Side-chain edits in a minibinder against NADP transhydrogenase subunit alpha

This site on NADP transhydrogenase subunit alpha, from Pseudomonadota, poses a mixed chemical problem: it presents aliphatic and aromatic side chains, scattered charges and the backbone of a β-strand. The 74-residue starting binder meets it with a helix, a strand and their adjoining loops. All structures and binding outcomes here are computed, and none is measured.

Target sequence, possibly a single domain: MKKIAIIGAGISGLTIANHLNKIAKVTVFEKSAGYGGRLATRYASPFTFDHGAQYFKATTSEFKSFLKPLIAKGIVKIWKACFHEIKDSKVYKKYQWNNENPHYVGVPNMNSIGSYLAKHLDIHLNTTIKAINRMTDSKKWQLTDNKGKIFQNFDWVIVAIPAN

Starting binder: SEDREILREILRTMVAFPPIVRVLELFPANTDLRRRVEATDEGLFLAISDEGDEEPFERLSGRSFTEEEIVDFL

Predicted structure:
Amino acid sequence: MKKIAIIGAGISGLTIANHLNKIAKVTVFEKSAGYGGRLATRYASPFTFDHGAQYFKATTSEFKSFLKPLIAKGIVKIWKACFHEIKDSKVYKKYQWNNENPHYVGVPNMNSIGSYLAKHLDIHLNTTIKAINRMTDSKKWQLTDNKGKIFQNFDWVIVAIPAN
Amino acid sequence: SEDREILREILRTMVAFPPIVRVLELFPANTDLRRRVEATDEGLFLAISDEGDEEPFERLSGRSFTEEEIVDFL
Repeated sequence: MKKIAIIGAGISGLTIANHLNKIAKVTVFEKSAGYGGRLATRYASPFTFDHGAQYFKATTSEFKSFLKPLIAKGIVKIWKACFHEIKDSKVYKKYQWNNENPHYVGVPNMNSIGSYLAKHLDIHLNTTIKAINRMTDSKKWQLTDNKGKIFQNFDWVIVAIPAN
Repeated sequence: SEDREILREILRTMVAFPPIVRVLELFPANTDLRRRVEATDEGLFLAISDEGDEEPFERLSGRSFTEEEIVDFL
């Protein structure tokens, strides 16, 4: 069975890791202490942060299809936040987000999406990969982290690059 | 081969979830060449880079590729 290293445990890395884990031995490397950090810290489409709350929108059918099993499992829900506009110390307008422009959240929080995607993966958190080298003798890939630790004998390395 | 099946699974995942798995940089088993694959509404785009991290990626073509075209090229 081939060995695959995936660099990054954002949603991109976790998604590709889940699909490849069926046919290969997958190891994921993540620099931070947690997974799904892209959902918590990024504003790239389809993910946005607004009103100080962590939520995201889904405008494409592909992303909605990706969310469908997560919604069915109760990991994602549509957040129907209620807003009051205040003028002269009085509420003068109320409105609520609806299904026409849905705002999605993780349940109970955004970390739940990452945790769900990561639950069956071999993940090395707090591991910053700084070098990827092909070994002359084995022809396999070796990873070196920022502390000098070596991870080796990978047939494939995949870097999950966040979308701009 | 097993490497071809791995590549097919990568590309199928990118095509199925483009906003999620949009750009991957690949270090395949059989070459020192780095590959960058982008999934867009117009299809898959392939770029390559020589050895060394300093070299920029160059798109092989201005057109998109099918999954099998990329599998056959790599």

Each mutant is made from, and compared with, the best design so far, called the template. Edited residues always belong to the binder.

Mutant 1. L24->W alters a strand leucine resting on target I16, I158 and A160, while D32->M replaces a loop aspartate paired with target R134. The variant is likely to bind far less avidly than the template. W24 keeps the leucine's partners and adds target S12, but binder I20 loses its backbone hydrogen bond to that serine. M32 touches R134 without a salt bridge. Crowding by the indole or the lost charge could be responsible.

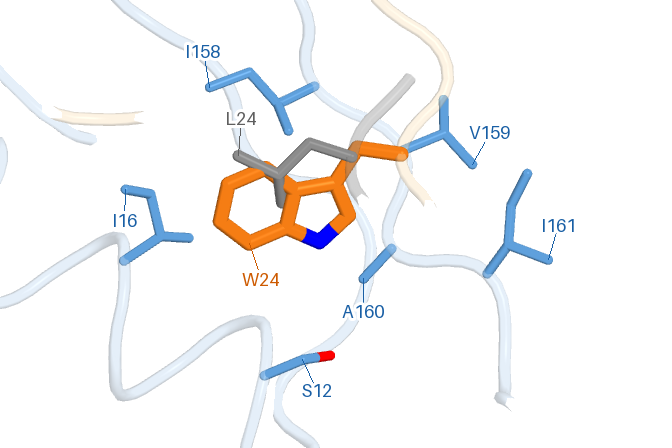
L24->W near target I16, I158 and A160, with the old side chain gray, the new one orange and target residues blue. Here and below, any dashes link polar atoms that lie close in one sampled model; the description keeps to bonds found in a majority of the models.

Mutant 2. A16->G changes a helix residue grazing target E62. F27->P changes a strand residue that lies against target I132, W141, V157 and V159 and makes backbone hydrogen bonds to W141 and V157. In the model, the pair seems to hurt binding severely. No reliable binding arrangement emerges. Proline lacks the amide hydrogen used in strand pairing, and glycine can loosen a helix, so either may contribute.

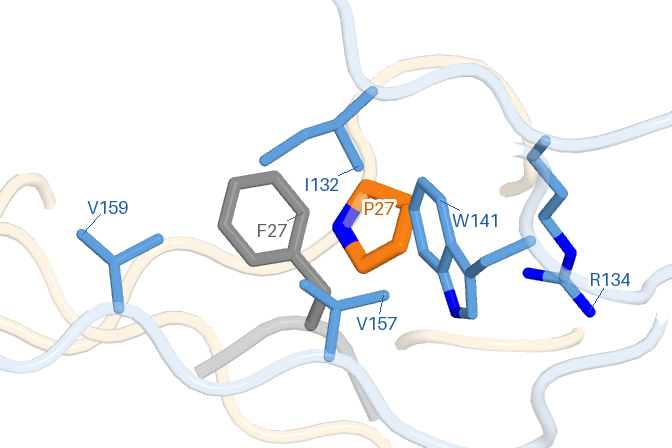
F27->P with target I132, W141, V157 and V159.

Mutant 3. F17->L replaces a loop ring touching target F66, and E25->I alters a residue paired through its backbone with target V159. This form is predicted to perform much worse than the template. I25 keeps the pairing, but the binder shifts and L17 meets target S12, T15 and F63 instead. Losing the aromatic contact may unseat the loop, although neither edit is tested alone.

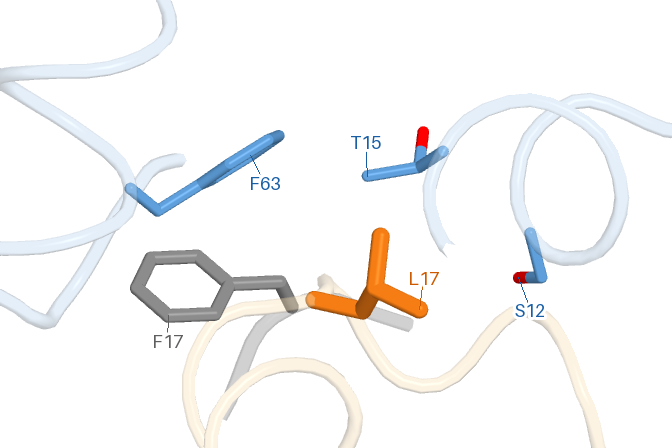
F17->L with target S12, T15 and F63.

Mutant 4. E9->Y replaces a helix glutamate that hydrogen-bonds to target H19 and also touches L20 and I23. A29->S alters a loop residue whose backbone bonds to target R134 and D155. Should both be made, recognition is expected to continue essentially unaltered. Y9 still lies against H19 and I23, without the hydrogen bond, and S29 keeps the backbone bonds, which may explain the tolerance.

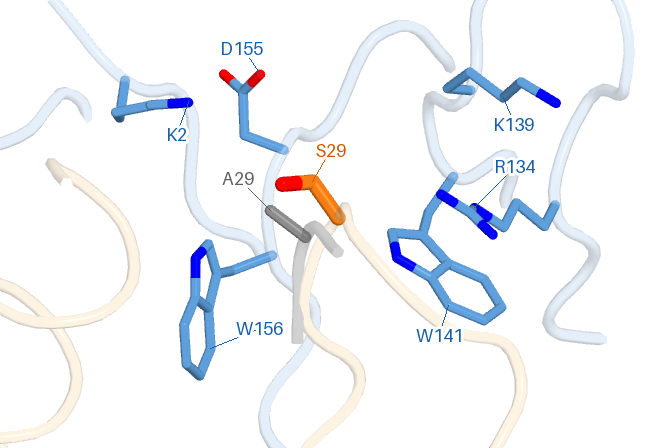
A29->S with target R134, D155 and W156.

Mutant 5. L24->R puts a charge in place of the leucine contacting target I16, I158 and A160. Its modelled effect is to reduce binding sharply. R24 leaves those partners for target V159 and I161, and neighboring binder residues rearrange. The nonpolar patch probably cannot compensate for burying a charge.

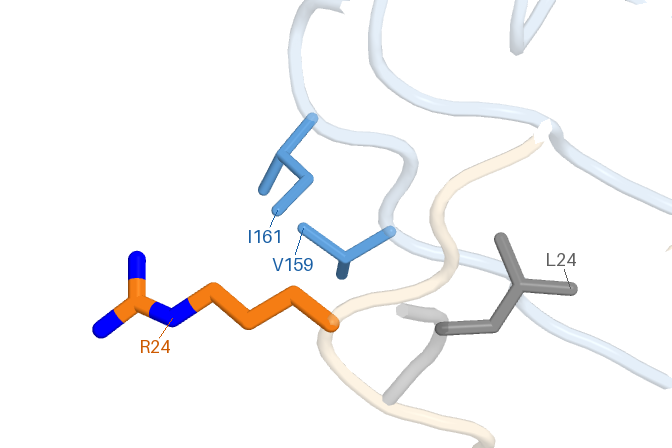
L24->R with target V159 and I161.

Mutant 6. I6->G removes a helix side chain lying against target K2, I4 and W156. With this edit, the predicted interaction is badly undermined. G6 only brushes target L20 and I23. The likely costs are an unfilled hydrophobic space and a less stable helix.

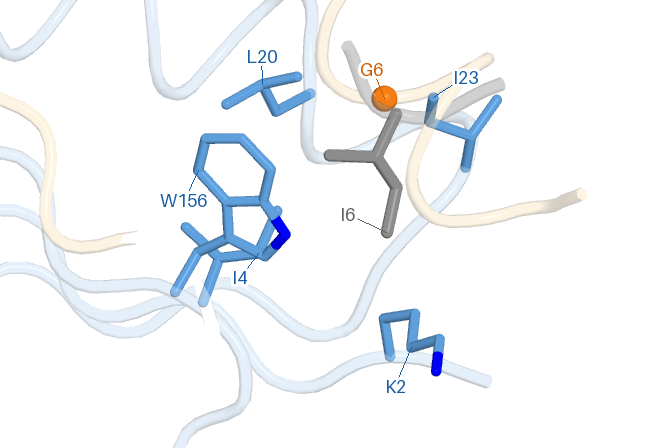
I6->G with target K2, I4 and W156.

Mutant 7. E2->I replaces a glutamate that touches target K2 and bonds to its backbone, and E9->K reverses the charge beside target H19, L20 and I23. The variant is likely to bind about as well as the template. Both new side chains keep their neighbors but lose the hydrogen bonds. Together with mutant 4, this suggests that position 9 serves mainly as a packing surface.

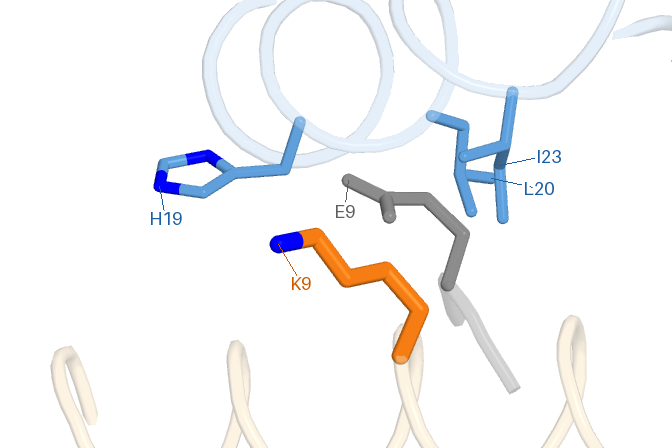
E9->K with target H19, L20 and I23.

Mutant 8. D3->F replaces a helix aspartate that forms a salt bridge with target K2 and a hydrogen bond with W156. The edit seems to hurt modelled binding. F3 rests against W156, but this contact apparently does not repay the loss of both polar interactions.

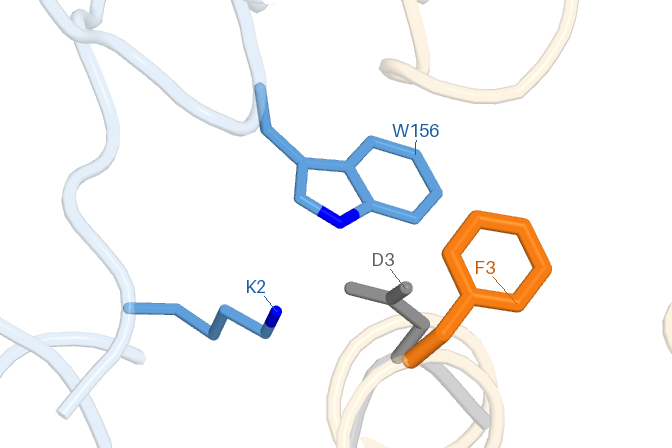
D3->F with target K2 and W156.

Mutant 9. L7->F enlarges a helix residue touching target W156. This form is predicted to perform better than the template. F7 retains the contact, and the binder's terminal L74 now reaches W156 too. A broader aromatic surface plausibly encloses the indole more fully. This mutant becomes the template.

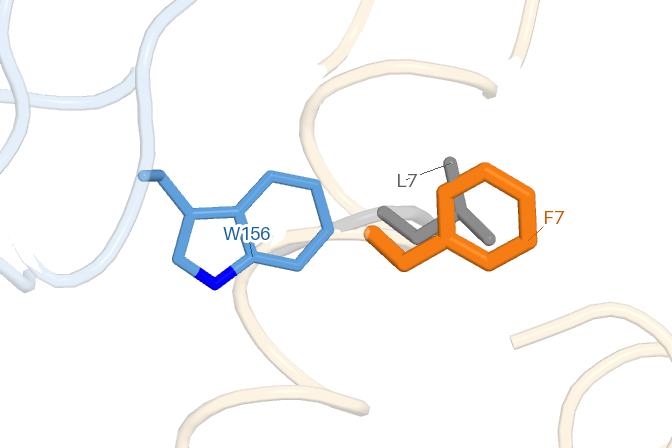
L7->F with target W156.

Mutant 10. L24->K substitutes lysine for the leucine on target I16, I158 and A160. Should it be made, recognition is expected to deteriorate greatly. Like arginine, lysine moves to target V159 and I161, and binder V23 gives up its backbone pairing with I161 to binder R22. All the substitutions at position 24 are consistent with a need for a nonpolar side chain of moderate size.

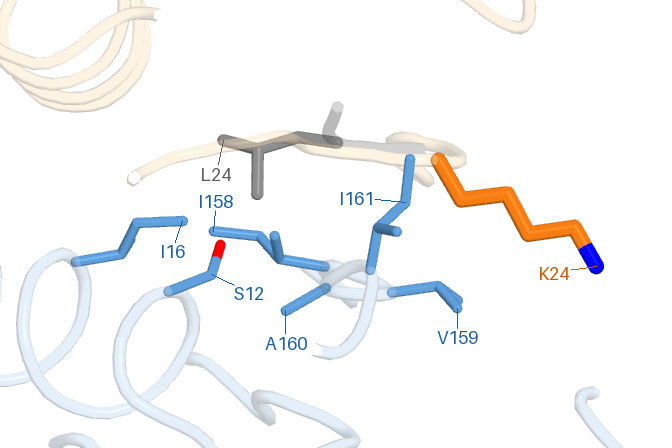
L24->K with target I16, I158, V159, A160 and I161.

Mutant 11. N30->I alters a loop asparagine that has only marginal contact with target R134. Its computed effect is to reduce binding drastically. The complex can no longer be modelled with confidence. The contacts do not explain this, though asparagine may support a turn that β-branched isoleucine cannot.

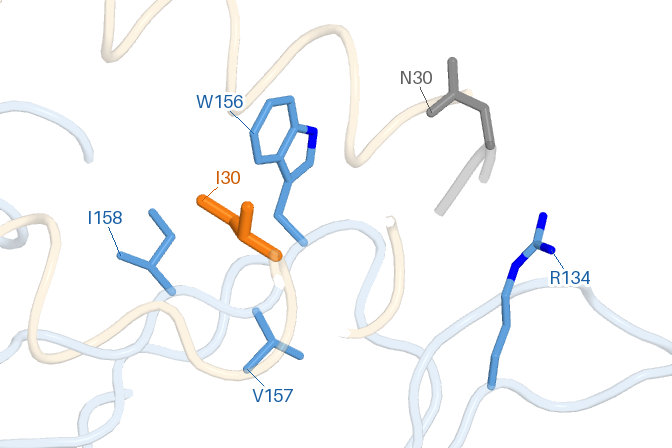
N30->I with target R134, W156, V157 and I158.

Mutant 12. D3->I replaces the aspartate bonded to target K2 and W156, while L74->F enlarges the terminal residue touching W156. With these edits, the predicted interaction is severely undermined. The binder finds no dependable placement. Losing the aspartate's polar bonds may matter, as in mutant 8, but the share of F74 is unknown.

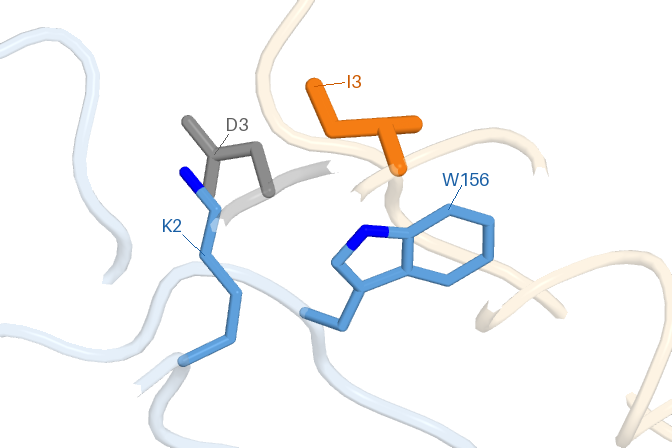
D3->I with target K2 and W156.

Mutant 13. E5->F changes a helix residue skimming target I23, and A29->E changes the loop residue bonded to target R134 and D155. The variant is likely to bind much less avidly than the template. F5 settles against I23, but the binder shifts, E29 makes no lasting contact, and binder E9 and I10 lose some packing. Repulsion between E29 and target D155 is one possibility, given that neutral serine was accommodated.

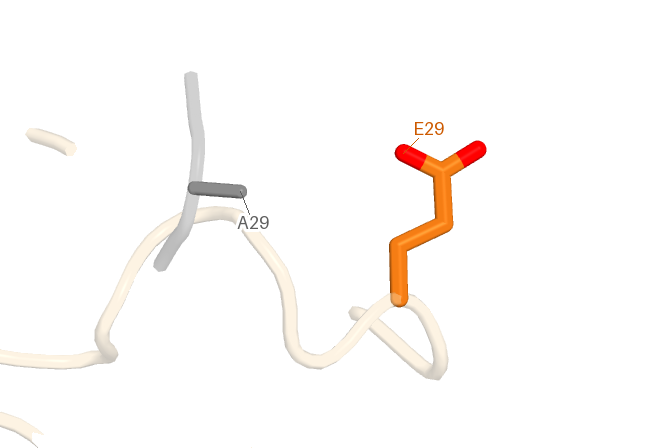
A29->E, with no target residue near enough to be drawn.

Mutant 14. E5->A shortens the residue near target I23, and I6->T replaces the isoleucine on target K2, I4 and W156. The pair seems to hurt predicted binding greatly. The binder moves, A5 has no persistent partner, and T6 scarcely reaches K2 and W156. As with glycine, too little hydrophobic bulk at position 6 is a plausible cause.

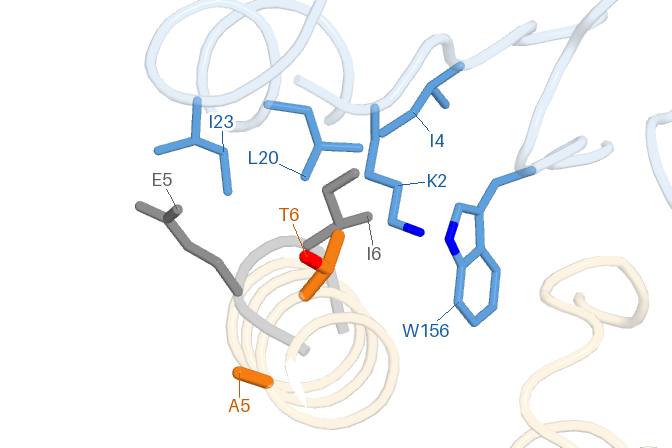
I6->T and E5->A with target K2, I4, I23 and W156.

Mutant 15. P19->D alters a loop proline loosely adjoining target T60, E62, F63 and A163, while D32->P replaces the aspartate paired with target R134. This form is expected to perform better than the template. D19 lies lightly against target K57 and T59, and P32 touches R134 without a salt bridge. The contacts offer no clear explanation, and attraction to K57 or changed loop flexibility might contribute. Both edits enter the template.

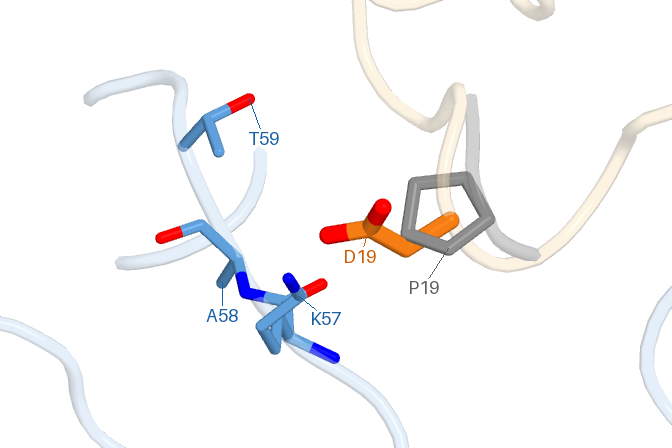
P19->D with target K57, A58 and T59.

Mutant 16. I20->L alters a loop residue on target I11 and F63, and F27->E replaces the ring on target I132, W141 and V157. Should both be made, recognition is predicted to deteriorate. L20 adds target F66. E27 keeps its backbone bonds but loses I132, and binder P32 leaves target R134. A carboxylate is probably ill suited to the ring's nonpolar surroundings.

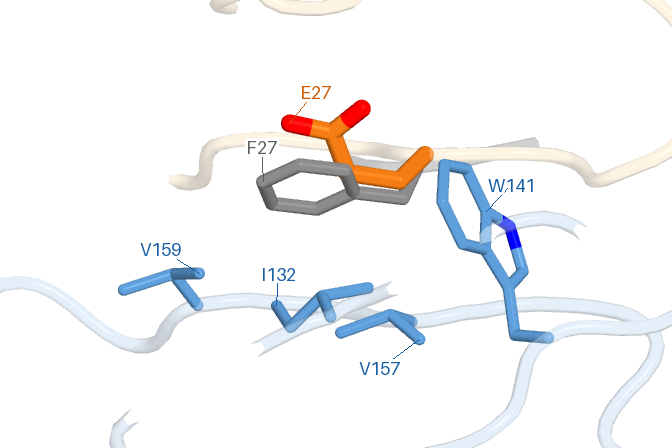
F27->E with target I132, W141, V157 and V159.

Mutant 17. F27->E alone replaces the ring contacting target I132, W141 and V157. Its modelled effect is to reduce binding sharply. The backbone bonds again survive while the I132 contact disappears, suggesting that strand pairing cannot substitute for hydrophobic packing. The milder loss in mutant 16 hints that I20->L partly compensates.

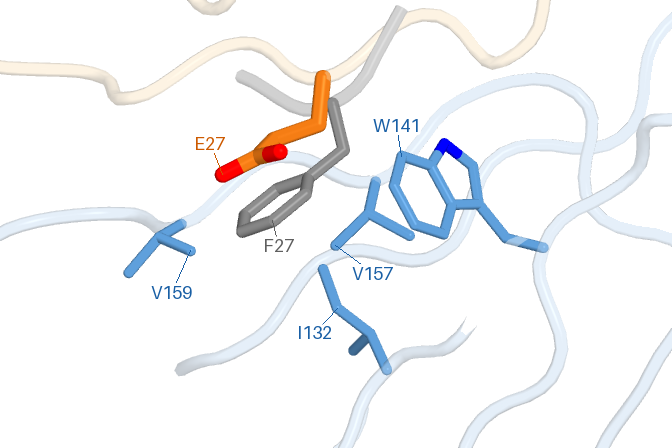
F27->E with target I132, W141, V157 and V159.

The best design is mutant 15, carrying L7->F, P19->D and D32->P. It has a confidently modelled interface and is predicted to bind better than the starting design.

Final binder: SEDREIFREILRTMVAFPDIVRVLELFPANTPLRRRVEATDEGLFLAISDEGDEEPFERLSGRSFTEEEIVDFL

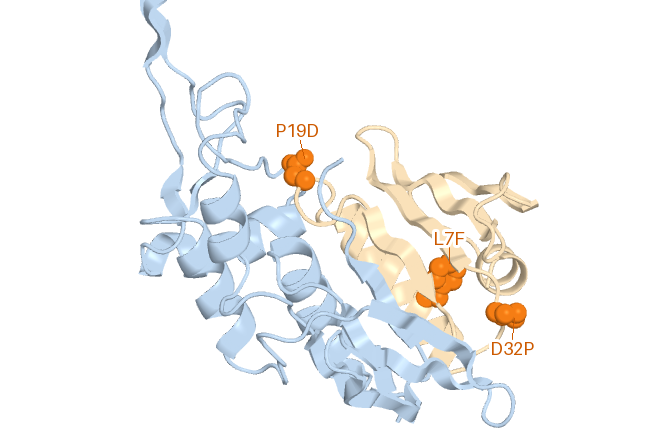
The final complex, with the target pale blue, the binder pale orange and side chains differing from the start as orange spheres.

The predictions favor a binder whose strand pairs with target V157, V159 and I161 and carries two hydrophobic anchors: leucine at 24 for target I16, I158 and A160, and phenylalanine at 27 for target I132 and W141. Around target W156, they favor isoleucine at binder position 6, an aromatic ring at 7 and an aspartate at 3 that also pairs with target K2. In the loops, they favor keeping binder N30 and, less certainly, F17 and a small neutral residue at 29, with D19 and P32 supported only as a pair. Binder positions 2 and 9 appear tolerant. The changes to avoid are charges at 24 or 27, a smaller side chain at 6, a nonpolar one at 3 and, probably, proline at 27.